# Editing an antibody Fv against a cytidyltransferase-like protein

Target, a cytidyltransferase-like domain-containing protein from the Patescibacteria group: MKKTGMVFGVFDCLHEGHKYFLAEAAKQCDELFVVVATDEVVEELKGHYPERTYENRVGALKVFNARFQVLPGDEIVGSWEVFEKVRPDIVFLGYDQEAIAEELRQRKMPFLFLDAHHPERYKSSLMHLE

Starting Fv, with its heavy and light chains each numbered sequentially: VH: QVQLVQSGAEVKKPGSSVKVSCKASGYTLSDYQTHWVRQAPGQGLEWIGYIVAVIDRIEYNQKFKDKATITADESTNTAYMELSSLRSEDTAVYYCARGGSGFAYWGQGTLVTVSS VL: DIQMTQSPSTLSASVGDRVTITCSASSSVIAVHWYQQKPGKAPKLLIYTTDDLASGVPARFSGSGSGTEFTLTISSLQPDDFATYYCHQDLSDEWTFGQGTKVEVK

All structures and outcomes here were computed predictions, untested by experiment.

## 1. Light Tyr48 to Ser, light Ser92 to Leu

Against the starting design, this candidate lost heavily on predicted affinity. Light Tyr48, a framework residue, had rested against target His117, while light Ser92 in CDR-L3 had formed a backbone hydrogen bond with target Lys27. The edited Fv could not be placed reliably on the target, so the cause stayed unclear. The start remained the current lead.

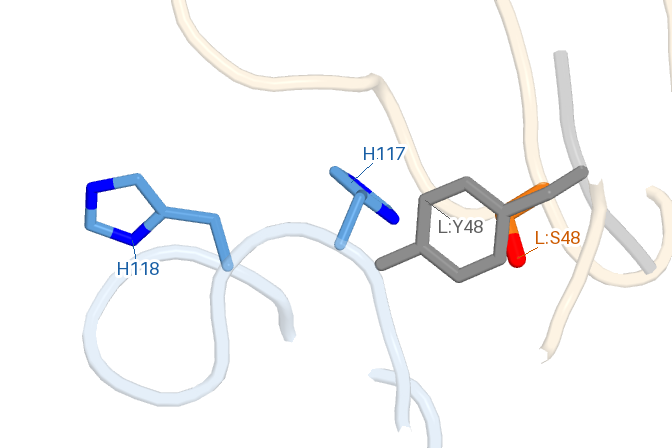
Light Tyr48 to Ser near target His117 and His118, with the old side chain gray, the new one orange and target residues blue. Here and below, any dashes link polar atoms that lie close in one sampled model; the discussion ignores those that don't recur across predictions.

## 2. Heavy Tyr32 to Leu, light His33 to Phe

With these edits, the Fv was predicted to bind far worse, and neither was kept. Heavy Tyr32 in CDR-H1 had packed against target Phe113 and Ala116. Light His33 in CDR-L1 had both packed against and hydrogen-bonded to target Tyr20. Leucine lacks an aromatic ring and phenylalanine lacks histidine's polar nitrogens, so either edit might have hurt, but no dependable complex emerged to show which.

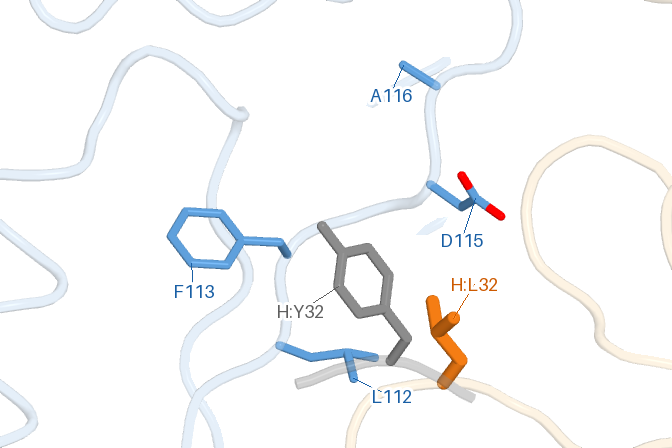
Heavy Tyr32 to Leu beside target Leu112, Phe113, Asp115 and Ala116.

## 3. Heavy Ile58 to Thr, light Asp52 to Asn

The binding prediction for this pair was a gain, and it became the current lead. Heavy position 58 in CDR-H2 had no lasting target contact with either side chain. In CDR-L2, light Asp52 had also lacked one, whereas the neutral Asn52 packed against target Lys123. That contact may have helped, though the edits were never tested separately.

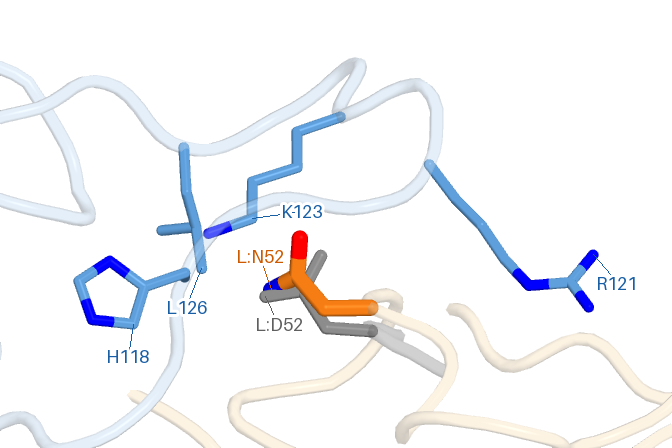
Light Asp52 to Asn near target His118, Arg121, Lys123 and Leu126.

## 4. Heavy Tyr50 to Phe, light Asp51 to Asn

This candidate fell behind the current lead on modelled affinity and was dropped. Heavy position 50 only grazed target Gln28, with or without its hydroxyl. Light Asp51 had hydrogen-bonded to target Ser125, but Asn51 held no steady contact, and neighbouring light Asn52 lost target Lys123. A carboxylate accepts hydrogen bonds more strongly than an amide, which may explain the weakened CDR-L2 contacts.

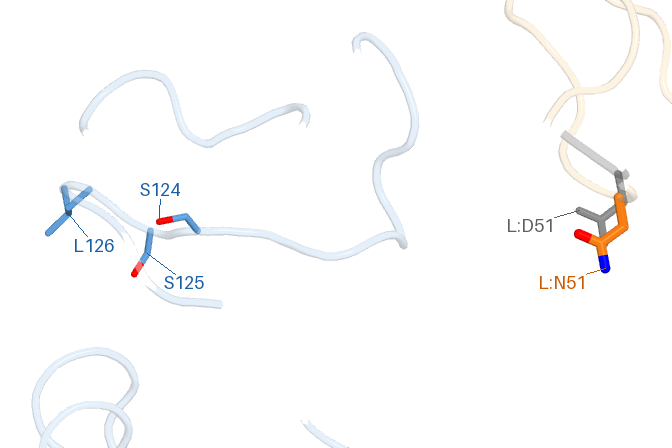
Light Asp51 to Asn beside target Ser124, Ser125 and Leu126.

## 5. Light Ser55 to Arg, light Leu91 to Arg

With both arginines, the Fv was expected to bind much worse, so the current lead stood. Light Ser55 had hydrogen-bonded to target Glu120, and light Leu91 had lain against target Tyr20 and Glu24. Nearby glutamates might seem to invite arginine, but its long, charged side chain may not have fitted. The modelled complex was too uncertain to confirm this.

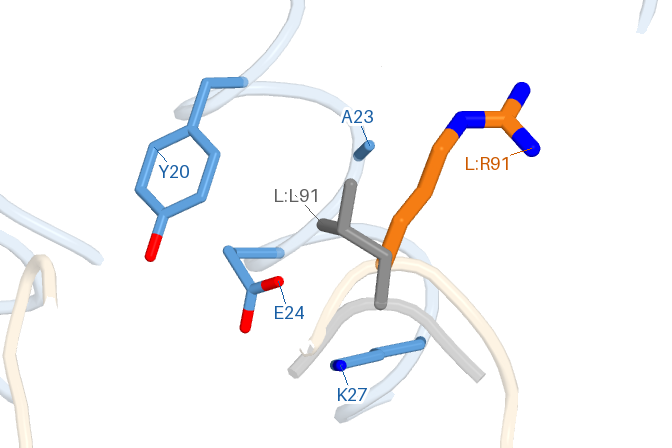
Light Leu91 to Arg near target Tyr20, Ala23, Glu24 and Lys27.

## 6. Heavy Arg57 to Leu, light Val29 to Ile

The computed effect on binding was a gain, and both edits were carried forward. Heavy Arg57 in CDR-H2 had packed against target Gln28 and hydrogen-bonded to its backbone, whereas Leu57 merely brushed it. Light position 29 had no steady target contact before or after, and light Asn52 lost its packing against target Lys123. The contacts did not explain the improvement.

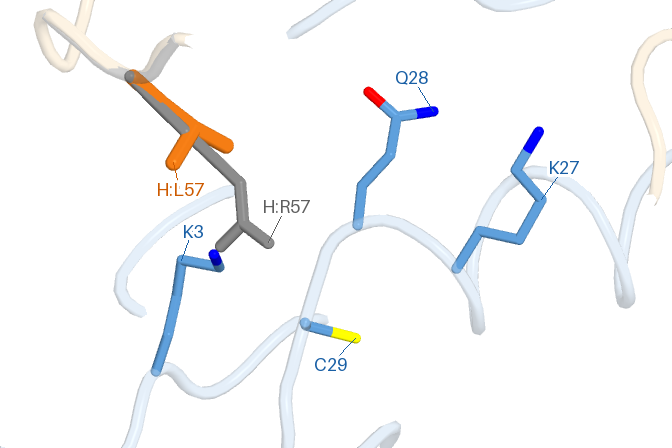
Heavy Arg57 to Leu near target Lys3, Lys27, Gln28 and Cys29.

## 7. Light Ile30 to Ala, light Ser92 to Gly

Against the current lead, this candidate lost by a wide margin on predicted affinity and was discarded. Light Ile30 in CDR-L1 had packed against target Lys19, Tyr20 and Phe64, while the short Ala30 only skimmed target Glu16. Light Gly92 preserved the backbone hydrogen bond with target Lys27. Lost hydrophobic packing therefore seemed the likelier cause, although glycine could also have loosened CDR-L3.

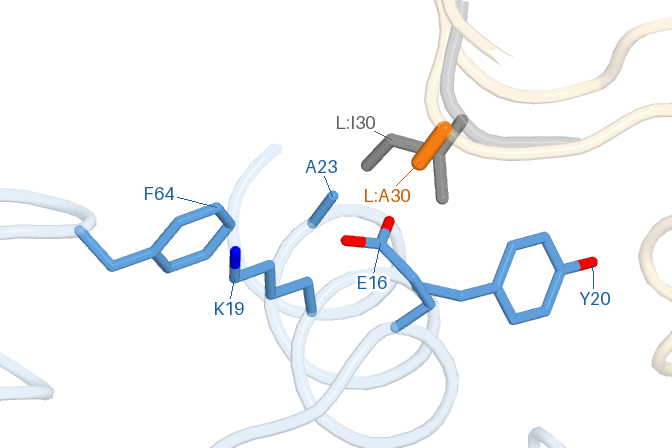
Light Ile30 to Ala near target Glu16, Lys19, Tyr20 and Phe64.

## 8. Heavy Ser30 to Thr, light Trp95 to Asp

After these edits, the Fv was predicted to bind far better and became the current lead. Heavy position 30 stayed in marginal contact with target Phe111 and Leu112. In CDR-L3, bulky light Trp95 had scarcely touched target Glu24 and Lys27, but Asp95 formed a salt bridge with that lysine.

Elsewhere, heavy Gly100 and Ser101 gained hydrogen bonds to the backbones of target Ala116 and Leu114, respectively, while light Ser92 lost its bond with target Lys27. The new charge pair plausibly contributed, but its share was not isolated.

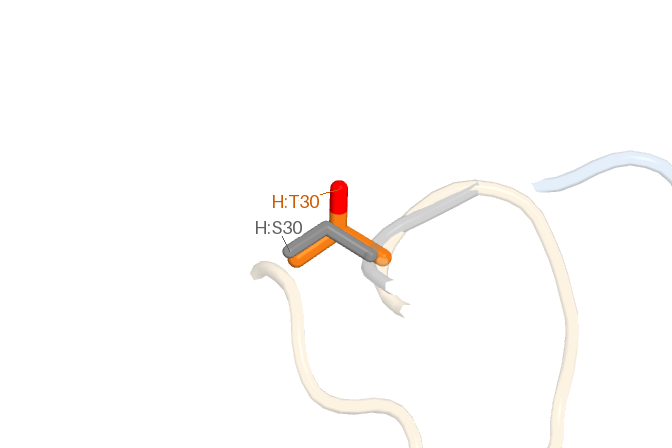
Heavy Ser30 to Thr, with no target residue close enough to be drawn.

## 9. Heavy Asp31 to Pro, light Tyr48 to Ile

The binding forecast was a loss, leaving the current lead unchanged. Heavy Pro31 kept the aspartate's packing against target Phe111 and Phe113 and its backbone bond to the latter, but could not replace the salt bridge with target Arg105. Light Ile48 gave up target His117 for a faint touch on target Pro119. Heavy Gly100 also lost its bond to target Ala116, and light Ala31 its packing against target Tyr20. Either the missing charge or the missing ring could have mattered.

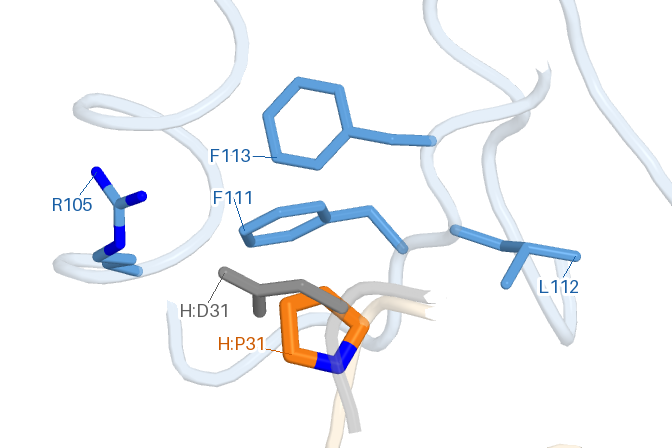
Heavy Asp31 to Pro beside target Arg105, Phe111, Leu112 and Phe113.

## 10. Heavy Gly100 to Pro, light Leu91 to Ile

This candidate roughly tied with the current lead on computed affinity and was not adopted. In CDR-H3, heavy Pro100, which has no backbone NH, traded glycine's bonds with target Ala116 and His117 for packing against target Leu114. Light Ile91 packed against target Tyr20, as leucine had.

Heavy Ser101 exchanged its backbone pairing with target Leu114 for contacts with target Tyr20. Light His33 lost its hydrogen bond to that tyrosine, while light Ser92 regained its bond with target Lys27. Gains and losses apparently balanced.

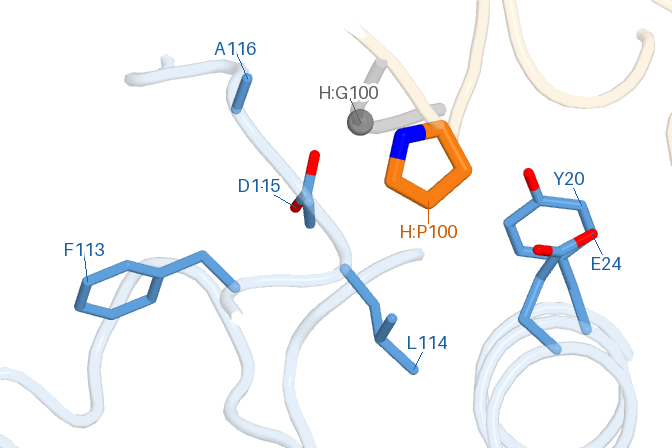
Heavy Gly100 to Pro near target Tyr20, Leu114, Asp115 and Ala116.

## 11. Heavy Val54 to Ala, heavy Arg98 to Lys

With this pair, the Fv was expected to bind about equally well, and the current lead stayed. Heavy Val54 had packed against target Pro110, whereas Ala54 only just reached target Pro110 and Phe111. Heavy Lys98 lost arginine's glancing contact with target Ala116. Both contacts therefore seemed to contribute little.

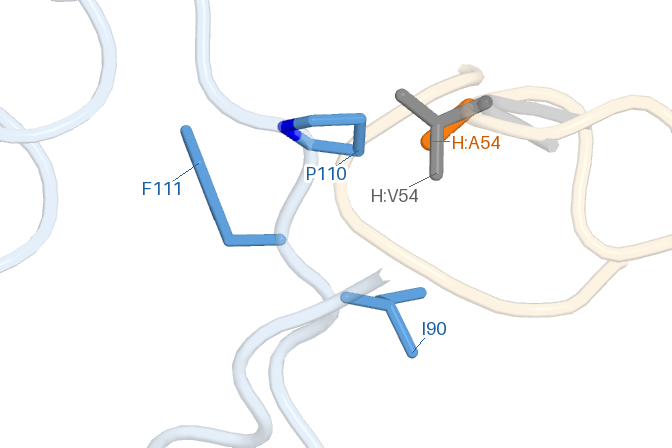
Heavy Val54 to Ala beside target Ile90, Pro110 and Phe111.

## 12. Heavy Tyr32 to Asp, light Thr49 to Val

This candidate fell far below the current lead on predicted affinity and was set aside. Heavy Asp32 only grazed target Leu112, Phe113 and Ala116, where tyrosine had packed against the last two. Heavy Arg98 gained packing against target Ala116, but heavy Gly100 lost its bond there. Light Val49, similar in shape to threonine, still contacted target Tyr20. A small, charged side chain probably suited the nonpolar patch facing heavy position 32 poorly.

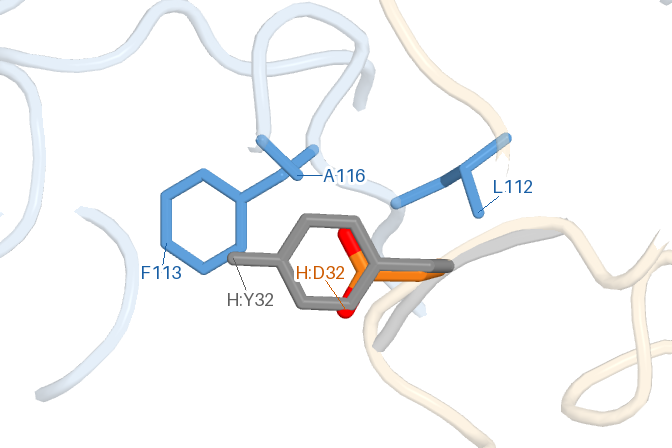
Heavy Tyr32 to Asp beside target Leu112, Phe113 and Ala116.

## 13. Heavy Val52 to Leu, light Ser92 to Asn

The modelled result was a loss of binding, and neither edit was retained. Heavy Leu52 kept valine's contact with target Leu112 and also reached target Gln28, while light Asn92 lost serine's faint contact with target Lys27. Heavy Leu57, light Leu91 and light Asp93 gained contacts with target Lys3, Ala23 and Lys27, respectively, but heavy Ser101 lost its side-chain bond to the backbone of target Leu114. The larger residues may have shifted the fit, though the contacts gave no clear explanation.

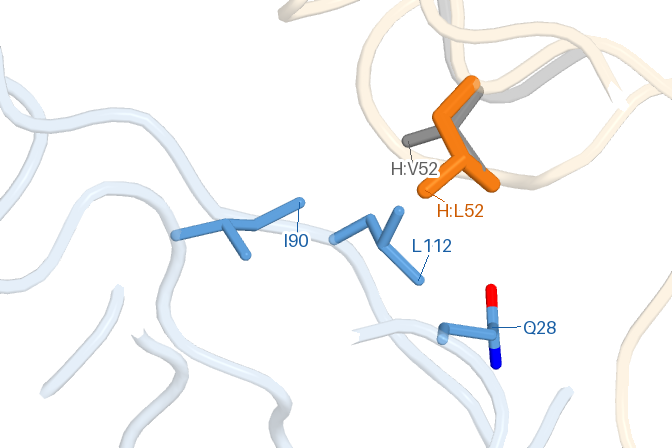
Heavy Val52 to Leu near target Gln28, Ile90 and Leu112.

## 14. Light Ile29 to Val, light Asp90 to Gly

With these edits, the Fv was predicted to bind far worse, and the current lead held. Light position 29 again had no steady contact. Light Gly90 kept a backbone bond with target Lys27 and removed a like-charge approach to target Glu24, but sacrificed aspartate's packing and hydrogen bond with target Tyr20.

Light Leu91 and Ser92 gained contacts with target Ala23 and Lys27, while heavy Gly100 and Ser101 lost the bonds acquired in candidate 8. Holding target Tyr20 seemingly mattered more than relieving repulsion.

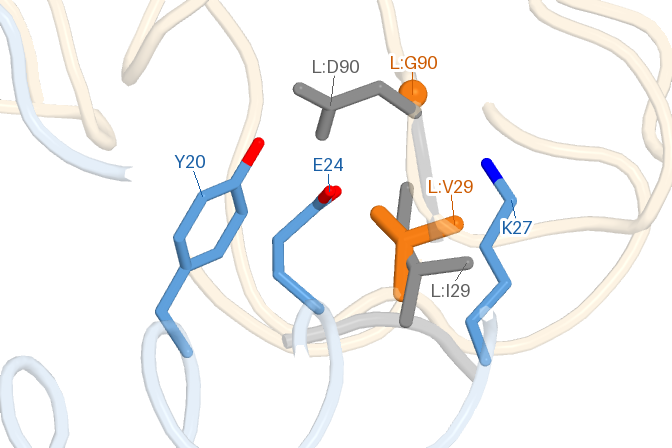
Light Asp90 to Gly and light Ile29 to Val, with target Tyr20, Glu24 and Lys27.

## The resulting design and what the target favored

The best design overall was candidate 8: VH: QVQLVQSGAEVKKPGSSVKVSCKASGYTLTDYQTHWVRQAPGQGLEWIGYIVAVIDLTEYNQKFKDKATITADESTNTAYMELSSLRSEDTAVYYCARGGSGFAYWGQGTLVTVSS VL: DIQMTQSPSTLSASVGDRVTITCSASSSIIAVHWYQQKPGKAPKLLIYTTDNLASGVPARFSGSGSGTEFTLTISSLQPDDFATYYCHQDLSDEDTFGQGTKVEVK

It carried heavy Ser30 to Thr, Arg57 to Leu and Ile58 to Thr, plus light Val29 to Ile, Asp52 to Asn and Trp95 to Asp. Its interface was confidently modelled, and its predicted binding far exceeded the start's.

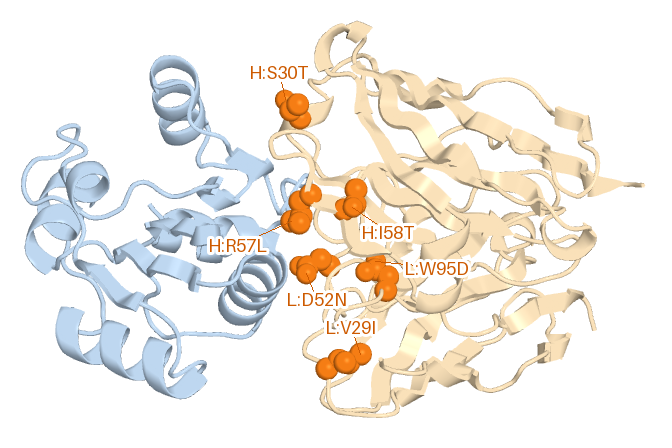
The whole final complex, with the target pale blue, the binder pale orange and side chains differing from the start as orange spheres.

Because edits came in pairs, preferences at single positions remained inferences. Around target Tyr20, the predictions favored hydrogen-bonding side chains at light His33 and Asp90, and branched hydrophobic ones at light positions 30 and 91. Opposite target Lys27, they favored an acid at light position 95.

Along target Phe111 to His117, they favored aromatic rings at heavy Tyr32 and light Tyr48, backbone bonds or compensating packing from heavy positions 100 and 101, and acidic heavy Asp31 reaching target Arg105. They disfavored pairs that trimmed light Ile30 or Asp90, replaced either tyrosine, removed the charge at heavy Asp31 or light Asp51, or put arginines at light positions 55 and 91.